Scientist: The target is a PqqD family protein from Ancylobacter: MELDCVLRVSPLASFQPLGDSAVVLRIDSGQLYSANATAQALLSAMDGERTLADIASLLMDDFHVDRDVLERDLLALSRQLLDDGIVDQVPSAS

The starting nanobody, numbered sequentially along its chain, is: QVQLQESGGGLVQAGGSLRLSCAASGRSFSDYDMGWFRQAPGKEREFVAAINWNGGSTNYADSVKGRFTISRDNAKNTVYLQMNSLKPEDTAVYYCAAIALFTSGFYNAYWGQGTQVTVSS

Folding the sequences together gives this model.
Amino acid sequence: MELDCVLRVSPLASFQPLGDSAVVLRIDSGQLYSANATAQALLSAMDGERTLADIASLLMDDFHVDRDVLERDLLALSRQLLDDGIVDQVPSAS
Amino acid sequence: QVQLQESGGGLVQAGGSLRLSCAASGRSFSDYDMGWFRQAPGKEREFVAAINWNGGSTNYADSVKGRFTISRDNAKNTVYLQMNSLKPEDTAVYYCAAIALFTSGFYNAYWGQGTQVTVSS
């Protein structure tokens, strides 16, 4: 998982904000979990075109942390979302 | 872990009202965000409403806003769905769900067994 990866919310996942968290349903399996404020912001910024680096730049104003901390947290969170089937990696333009 | 039991479903005429209840047993109910979902025959399960652990935030699917109200009573370990102005398209099995307050991935979500709501025209 690298900062130049592009991700999108899986069409088999449903994402619904709830305060500063979100409810995420994996439609095909019925798996359900709560996303914290960082995960909500990440999922909301995924448009299938932005890289994780682009998303980090977008979120720097909202989270008031060092960029390296934000990037590390986004990479770790994106790995979990990918492994859980909540997001898909968009293939590189080859 | 938590166990959930829905009740209050049934047959109702269009324009009518029902109140669903979801009683929780097991671990502390106030550790969970709560939600209602529904599934009509041949359709995928869809979000209806959610309420956070302390009742301070709610969210609703657009199709039910203004007609349905989610609430919770932490002293009774119960979440409610008040359904007003019911329409035939609200016909579905309604499921209650409990979701831990914080997770960074998959965790134990608990589902009720579902209660049938049928709205006749």

Colleague: All structures and binding effects here are computed, not measured.

Scientist: What does G105Y/Y107R/N108S do in the binder's CDR3?

Colleague: It ranks about level with the starting design, which remains the incumbent. Neither has a reliably predicted position on the target, so there are no contacts to compare.

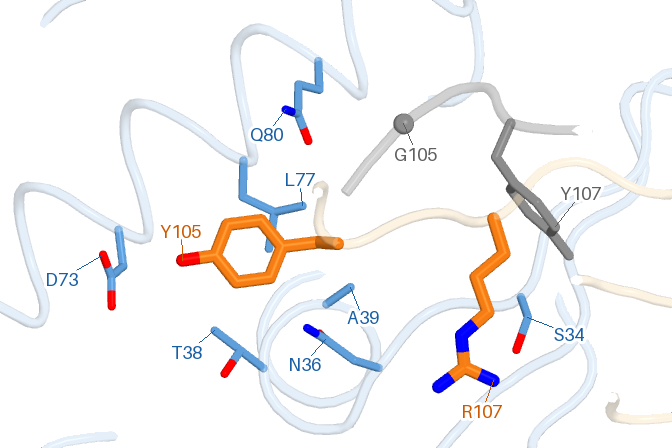
G105Y/Y107R is superposed near target Ser34, Asn36 and Gln80, with old side chains gray, new ones orange and target residues blue. Dashes in these pictures mark polar contacts in a single prediction; the text follows the consensus of the predictions, so the two can differ.

Scientist: And N59G/F102V, in CDR2 and CDR3?

Colleague: The ranking hardly moves, and the incumbent stays. Both side chains shrink, and the binder's placement is as uncertain as before.

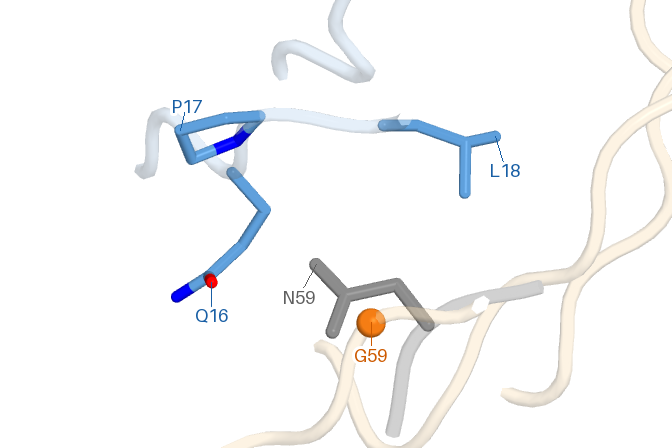
N59G is shown with target Gln16, Pro17 and Leu18.

Scientist: What about T58S/F106Q/Y107R, in the same loops?

Colleague: That ranks higher and becomes the incumbent. A credible complex now appears, with binder Ser58 grazing target Leu18 and binder Arg107 grazing target Tyr33, while binder Gln106 has no consistent partner. Such light contacts don't explain the gain, and no single mutation can take the credit.

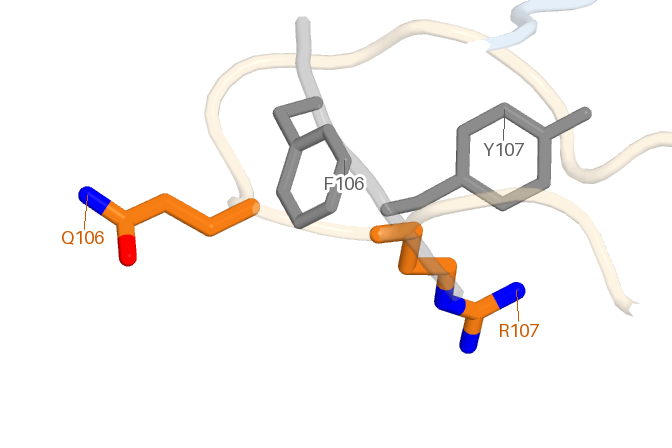
F106Q/Y107R is shown with the binders superposed.

Scientist: How does N52E fare in CDR2?

Colleague: It is predicted to be tolerated, but isn't kept. Binder Glu52 rests against target Leu18 as asparagine does, so that contact seems not to require the amide. Elsewhere, binder Arg107 gains a salt bridge to target Asp84, without lifting the rank.

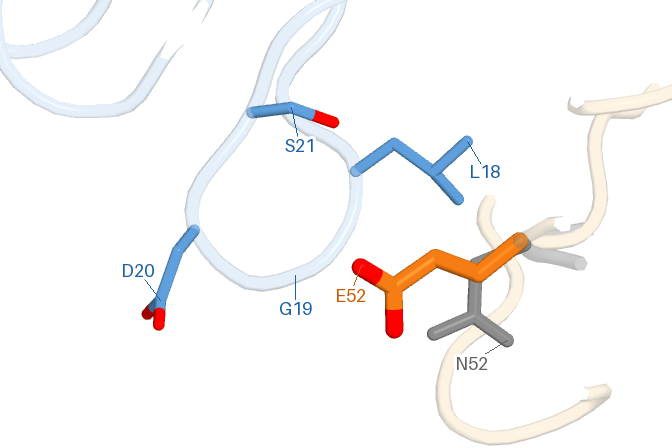
N52E is shown with target Leu18, Asp20 and Ser21.

Scientist: And A109L, in CDR3?

Colleague: It ranks lower and is dropped. Binder Ala109 sits against target Leu32, and with leucine there the complex becomes uncertain. A larger hydrophobic group might seem a natural partner, but there is probably too little room.

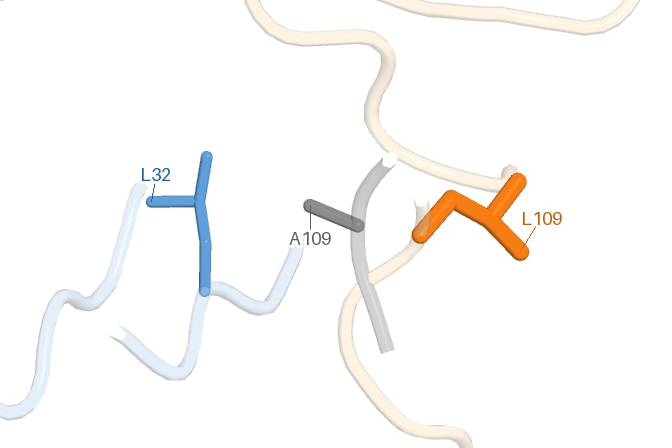
A109L is superposed beside target Leu32.

Scientist: What happens with N52V/N59W, both in CDR2?

Colleague: The pair is predicted to be severely damaging. In the incumbent, Asn52 lies against target Leu18 and Asn59 hydrogen-bonds to the backbone of target Pro17. The mutant has no dependable placement. Bulky tryptophan may be unable to reproduce that bond, though valine could also contribute.

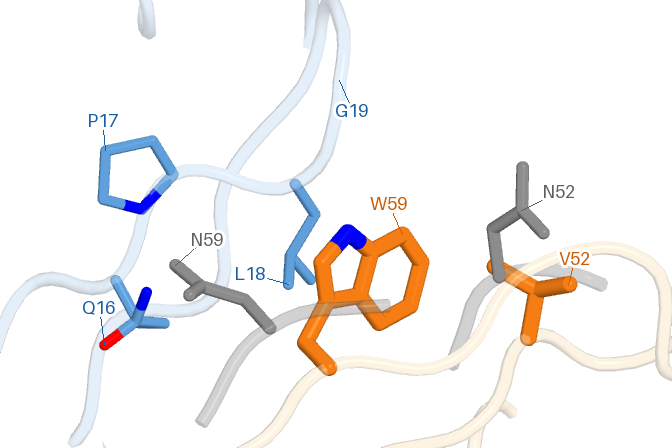
N52V/N59W is shown with target Gln16, Pro17 and Leu18.

Scientist: How about I51V/A100Y/S104Y, across CDR2 and CDR3?

Colleague: This mutant ranks lower. The incumbent's Ala100 makes a backbone hydrogen bond with target Ser34, while its Ile51 and Ser104 only brush target Leu18 and Gln80, respectively. After the mutations, the binder cannot be placed with confidence. Two added rings might crowd CDR3, but their effects aren't separated.

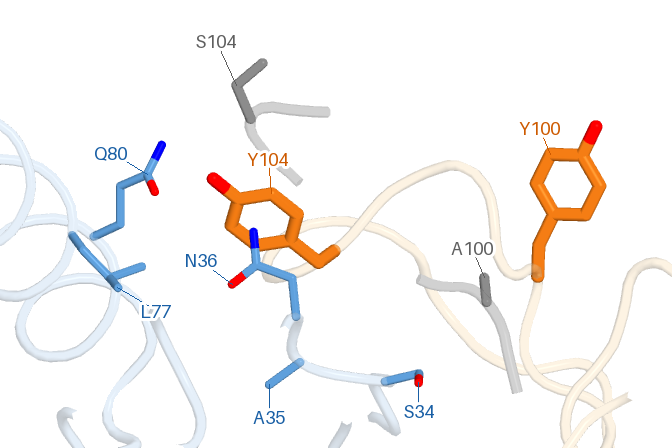
A100Y/S104Y is superposed near target Ser34, Asn36 and Gln80.

Scientist: And S57V/N59L, in CDR2?

Colleague: It ranks far lower. Binder Ser57 normally lies against target Leu18, and leucine at binder position 59 has no side-chain donor for the backbone of target Pro17. No convincing complex remains. Both mutants that remove this bond do badly, which suggests it matters, although each carries a second mutation.

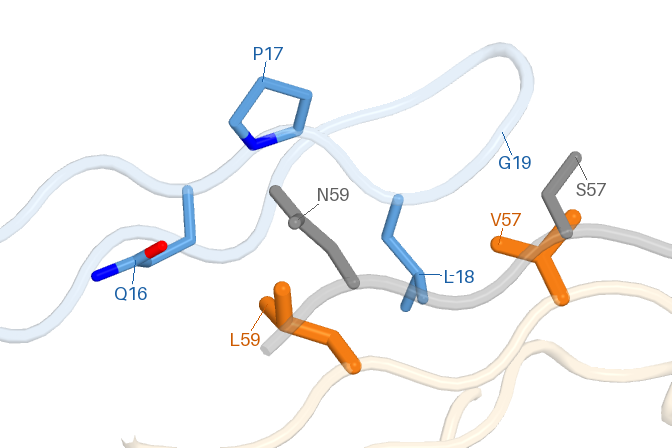
S57V/N59L is shown with target Pro17, Leu18 and Gly19.

Scientist: What does D33S/L101R/N108W do, in CDR1 and CDR3?

Colleague: It is predicted to be very damaging, so the incumbent stands. Binder Asp33 contacts target Leu18 and hydrogen-bonds to target Ser34, binder Leu101 covers target Ser34 and Asn36, and binder Asn108 skims target Gln31 and Leu32. The mutant's placement is unresolved, and with size and charge changing together, so is the cause.

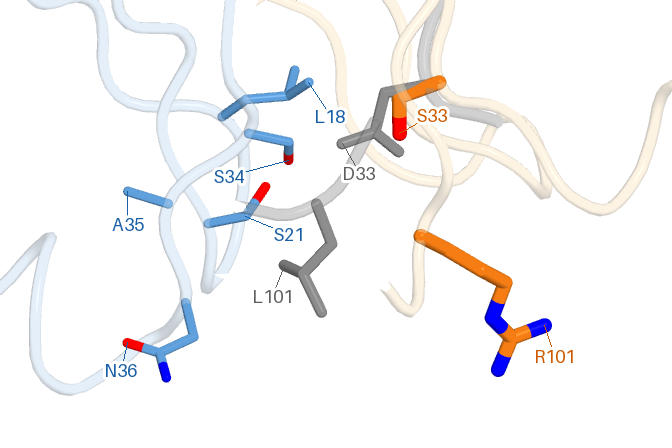
D33S/L101R is superposed near target Leu18, Ser34 and Asn36.

Scientist: What about F102S/A109G, in CDR3?

Colleague: That is predicted to be advantageous, and both mutations carry forward. Binder Phe102 lies against target Tyr33, Gln80 and Leu81 and pairs with the backbone of target Ser34, whereas serine merely brushes target Ser34 and Ala35. Binder Asp33 also loses its bond to target Ser34. In exchange, binder Gly109 replaces alanine's packing with a backbone-to-backbone hydrogen bond to target Leu32. Glycine may let the chains approach more closely, but neither mutation is tested alone.

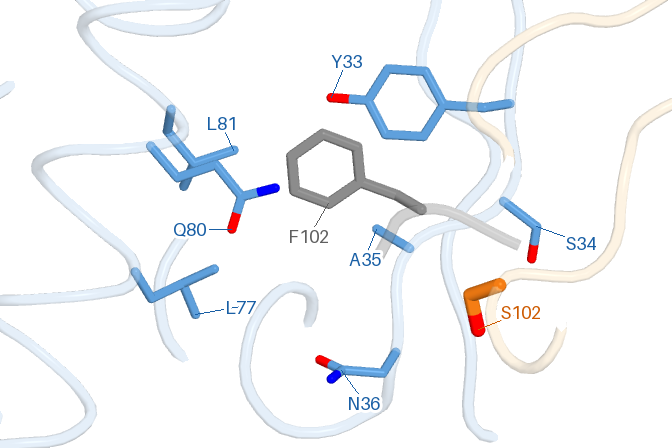
F102S is shown with target Tyr33, Ser34, Gln80 and Leu81.

Scientist: And A100H, in that loop?

Colleague: It ranks about the same, so alanine stays. Either residue only grazes target Ser34. The backbones of binder Gly105 and Asn108 gain hydrogen bonds to target Gln80 and Leu32, respectively, yet bring no net predicted benefit.

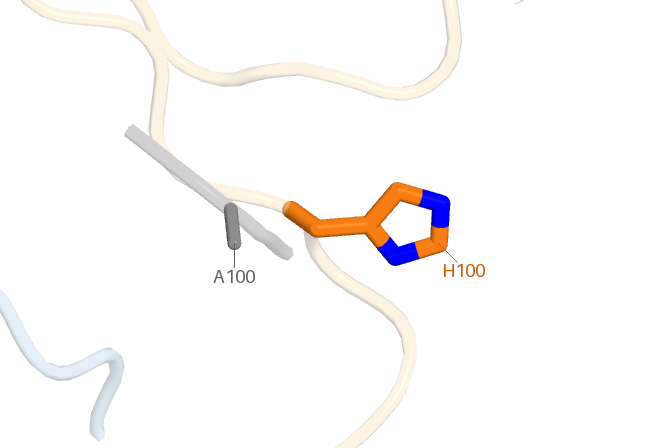
A100H is shown in close-up.

Scientist: How does I51Y/A97E/S102R fare, across CDR2 and CDR3?

Colleague: It ranks far below the incumbent. The original residues touch the target lightly, at Leu18, Leu32 and the Ser34–Ala35 pair, respectively, and the mutant has no trustworthy docking position. All three replacements are larger, so crowding is plausible, as is a cost for putting glutamate near a leucine.

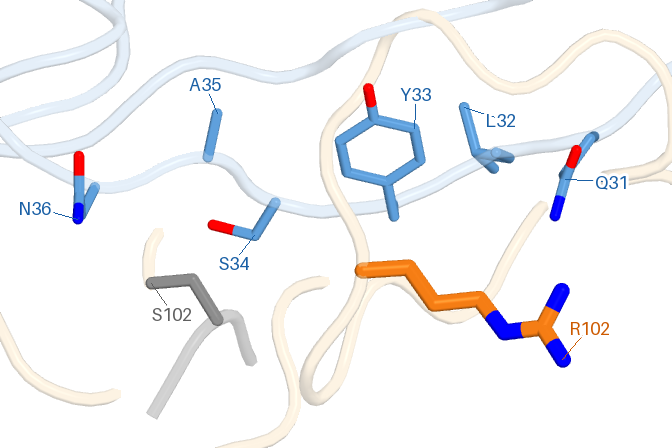
S102R is superposed near target Tyr33, Ser34 and Ala35.

Scientist: What of S58N, in CDR2?

Colleague: The mutation is predicted to be tolerated, with serine retained. Both side chains just reach target Leu18, which suggests a peripheral position.

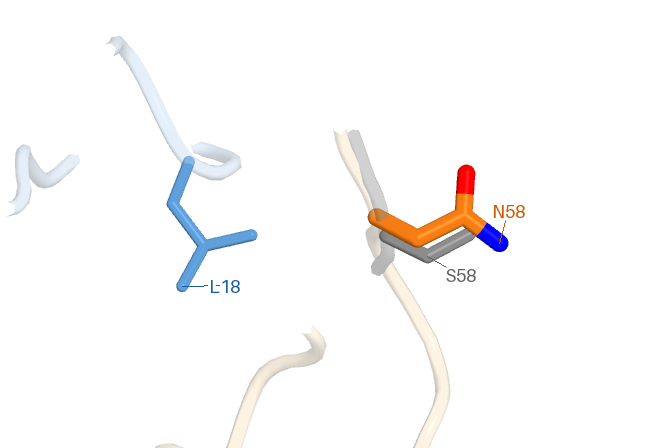
S58N is shown beside target Leu18.

Scientist: And N52Y/R107H, in CDR2 and CDR3?

Colleague: The pair ranks lower and is discarded. Binder Tyr52 keeps the contact with target Leu18 and adds a hydrogen bond to target Asp20. However, binder Arg107 lies against target Tyr33, whereas histidine only skims that ring and target Leu32. Losing the long, positive side chain may outweigh the new bond, though tyrosine could have its own cost.

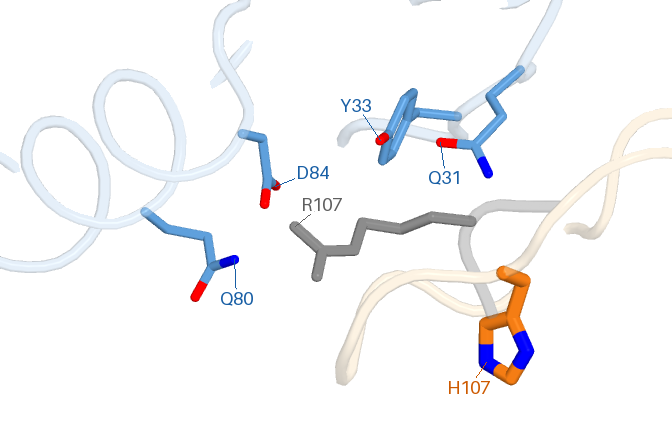
R107H is shown with target Gln31, Tyr33 and Asp84.

Scientist: What does G105Y do alone, in CDR3?

Colleague: It ranks higher and takes over as incumbent. Binder Gly105 has no lasting contact, but tyrosine nestles against target Tyr33, Leu77, Gln80, Leu81 and Asp84, hydrogen-bonding to the last. A ring tipped with a hydroxyl suits this hydrophobic patch with its acidic edge. The backbones of binder Thr103 and Gln106 also gain bonds to target Asn36 and Ser34, respectively. The first mutant includes G105Y without benefit, so its value apparently depends on the surrounding sequence.

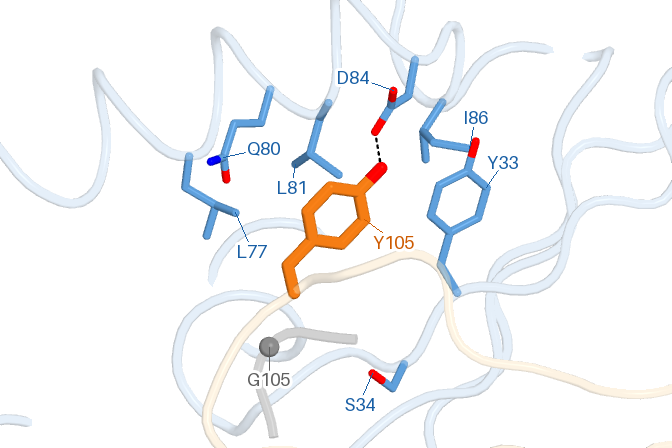
G105Y is superposed among target Tyr33, Leu77, Gln80, Leu81 and Asp84.

Scientist: How about D33L/A100Y, in CDR1 and CDR3?

Colleague: That is predicted to be damaging, and isn't kept. Binder Leu33 still contacts target Leu18 and adds target Val23, but gives up aspartate's hydrogen bond to target Ser21. Binder Tyr100 bonds through its backbone to target Ser34, which alanine only brushes, while binder Gln106 loses one bond to that serine. Binder Ile99 gains contact with target Tyr33. The added packing may not repay the lost polar contacts.

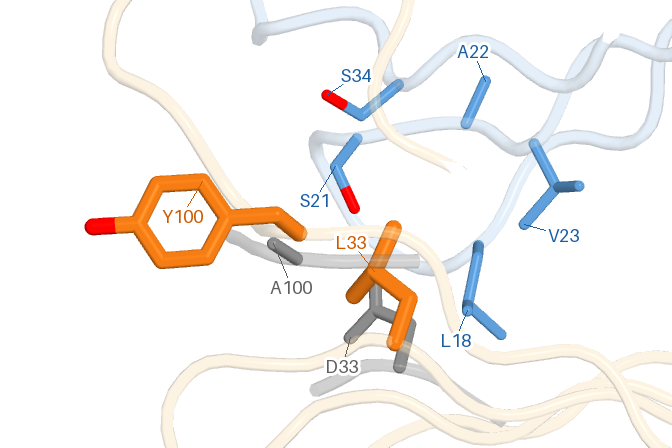
D33L/A100Y is shown with target Leu18, Ser21, Val23 and Ser34.

Scientist: And D33N/N108S, in the same loops?

Colleague: This one ranks higher and is the new incumbent. Binder Asn33 preserves the packing with target Leu18 and the bond to target Ser21, and binder Ser108 pairs with the backbone of target Leu32 just as asparagine does. Removing a charge or shortening a side chain might help, but the contacts don't explain the gain.

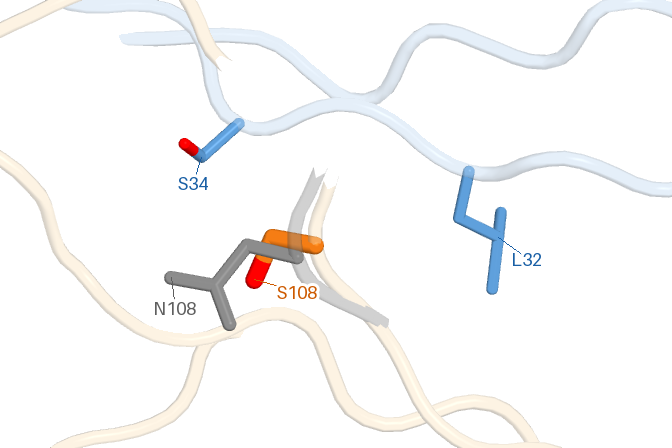
N108S is shown with target Leu32 and Ser34.

Scientist: What happens with N33H/S102K, again in CDR1 and CDR3?

Colleague: It ranks level, leaving the incumbent in place. Binder His33 keeps the contacts with target Leu18 and Ser21. Binder Lys102 rests against target Ser34, which serine only grazes, and that target residue also gains a backbone bond from binder Ala100 and packing from binder Ser108. A long, positive residue can evidently fit at binder position 102, so S102R need not explain the earlier triple mutant's fall.

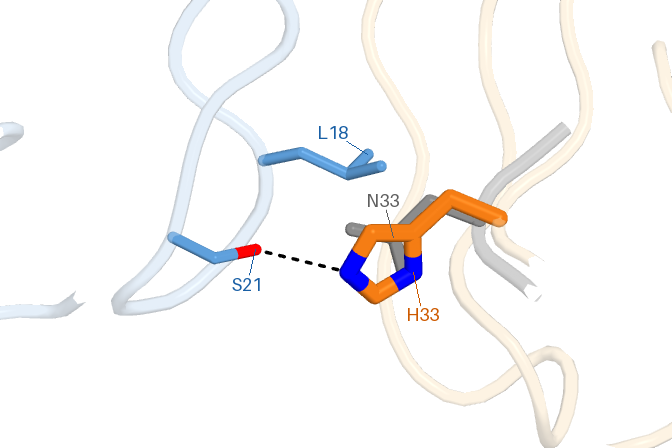
N33H is shown with target Leu18 and Ser21.

Scientist: Which design is best overall?

Colleague: The one carrying D33N/T58S/F102S/G105Y/F106Q/Y107R/N108S/A109G. It ranks far higher than the start and has a confidently predicted interface. Its sequence is: QVQLQESGGGLVQAGGSLRLSCAASGRSFSDYNMGWFRQAPGKEREFVAAINWNGGSSNYADSVKGRFTISRDNAKNTVYLQMNSLKPEDTAVYYCAAIALSTSYQRSGYWGQGTQVTVSS

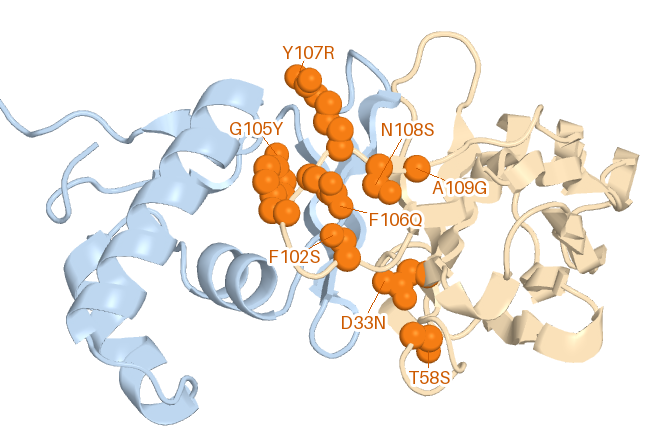
The final complex shows the target in pale blue and the binder in pale orange, with side chains that differ from the start as orange spheres.

Scientist: So what does this target want from a binder?

Colleague: The predictions favor a CDR3 that runs along the target's strand, with binder Gln106 and Ser108 pairing backbone to backbone with target Ser34 and Leu32. The best isolated side-chain gain is binder Tyr105, which covers the patch between target Tyr33 and the helix and bonds to target Asp84. Beside it, the long, positive binder Arg107 lies against target Gln31 and Tyr33 and forms a salt bridge with that same aspartate.

Target Leu18 is surrounded by binder Asn33, Ala50, Asn52 and Ser57. Here the predictions favor a polar residue at binder position 33 that can bond to target Ser21, and asparagine at 59 for the backbone of target Pro17. Binder Ile99 and the framework's Phe37 and Trp111 supply hydrophobic cover for target Val23, Leu25 and Leu32, though no mutant tests them.

The predictions favor keeping binder position 109 small. They also argue against hydrophobic replacements at 33 or 59, tyrosine at 100 and histidine at 107, with less certainty because those appear only alongside other mutations.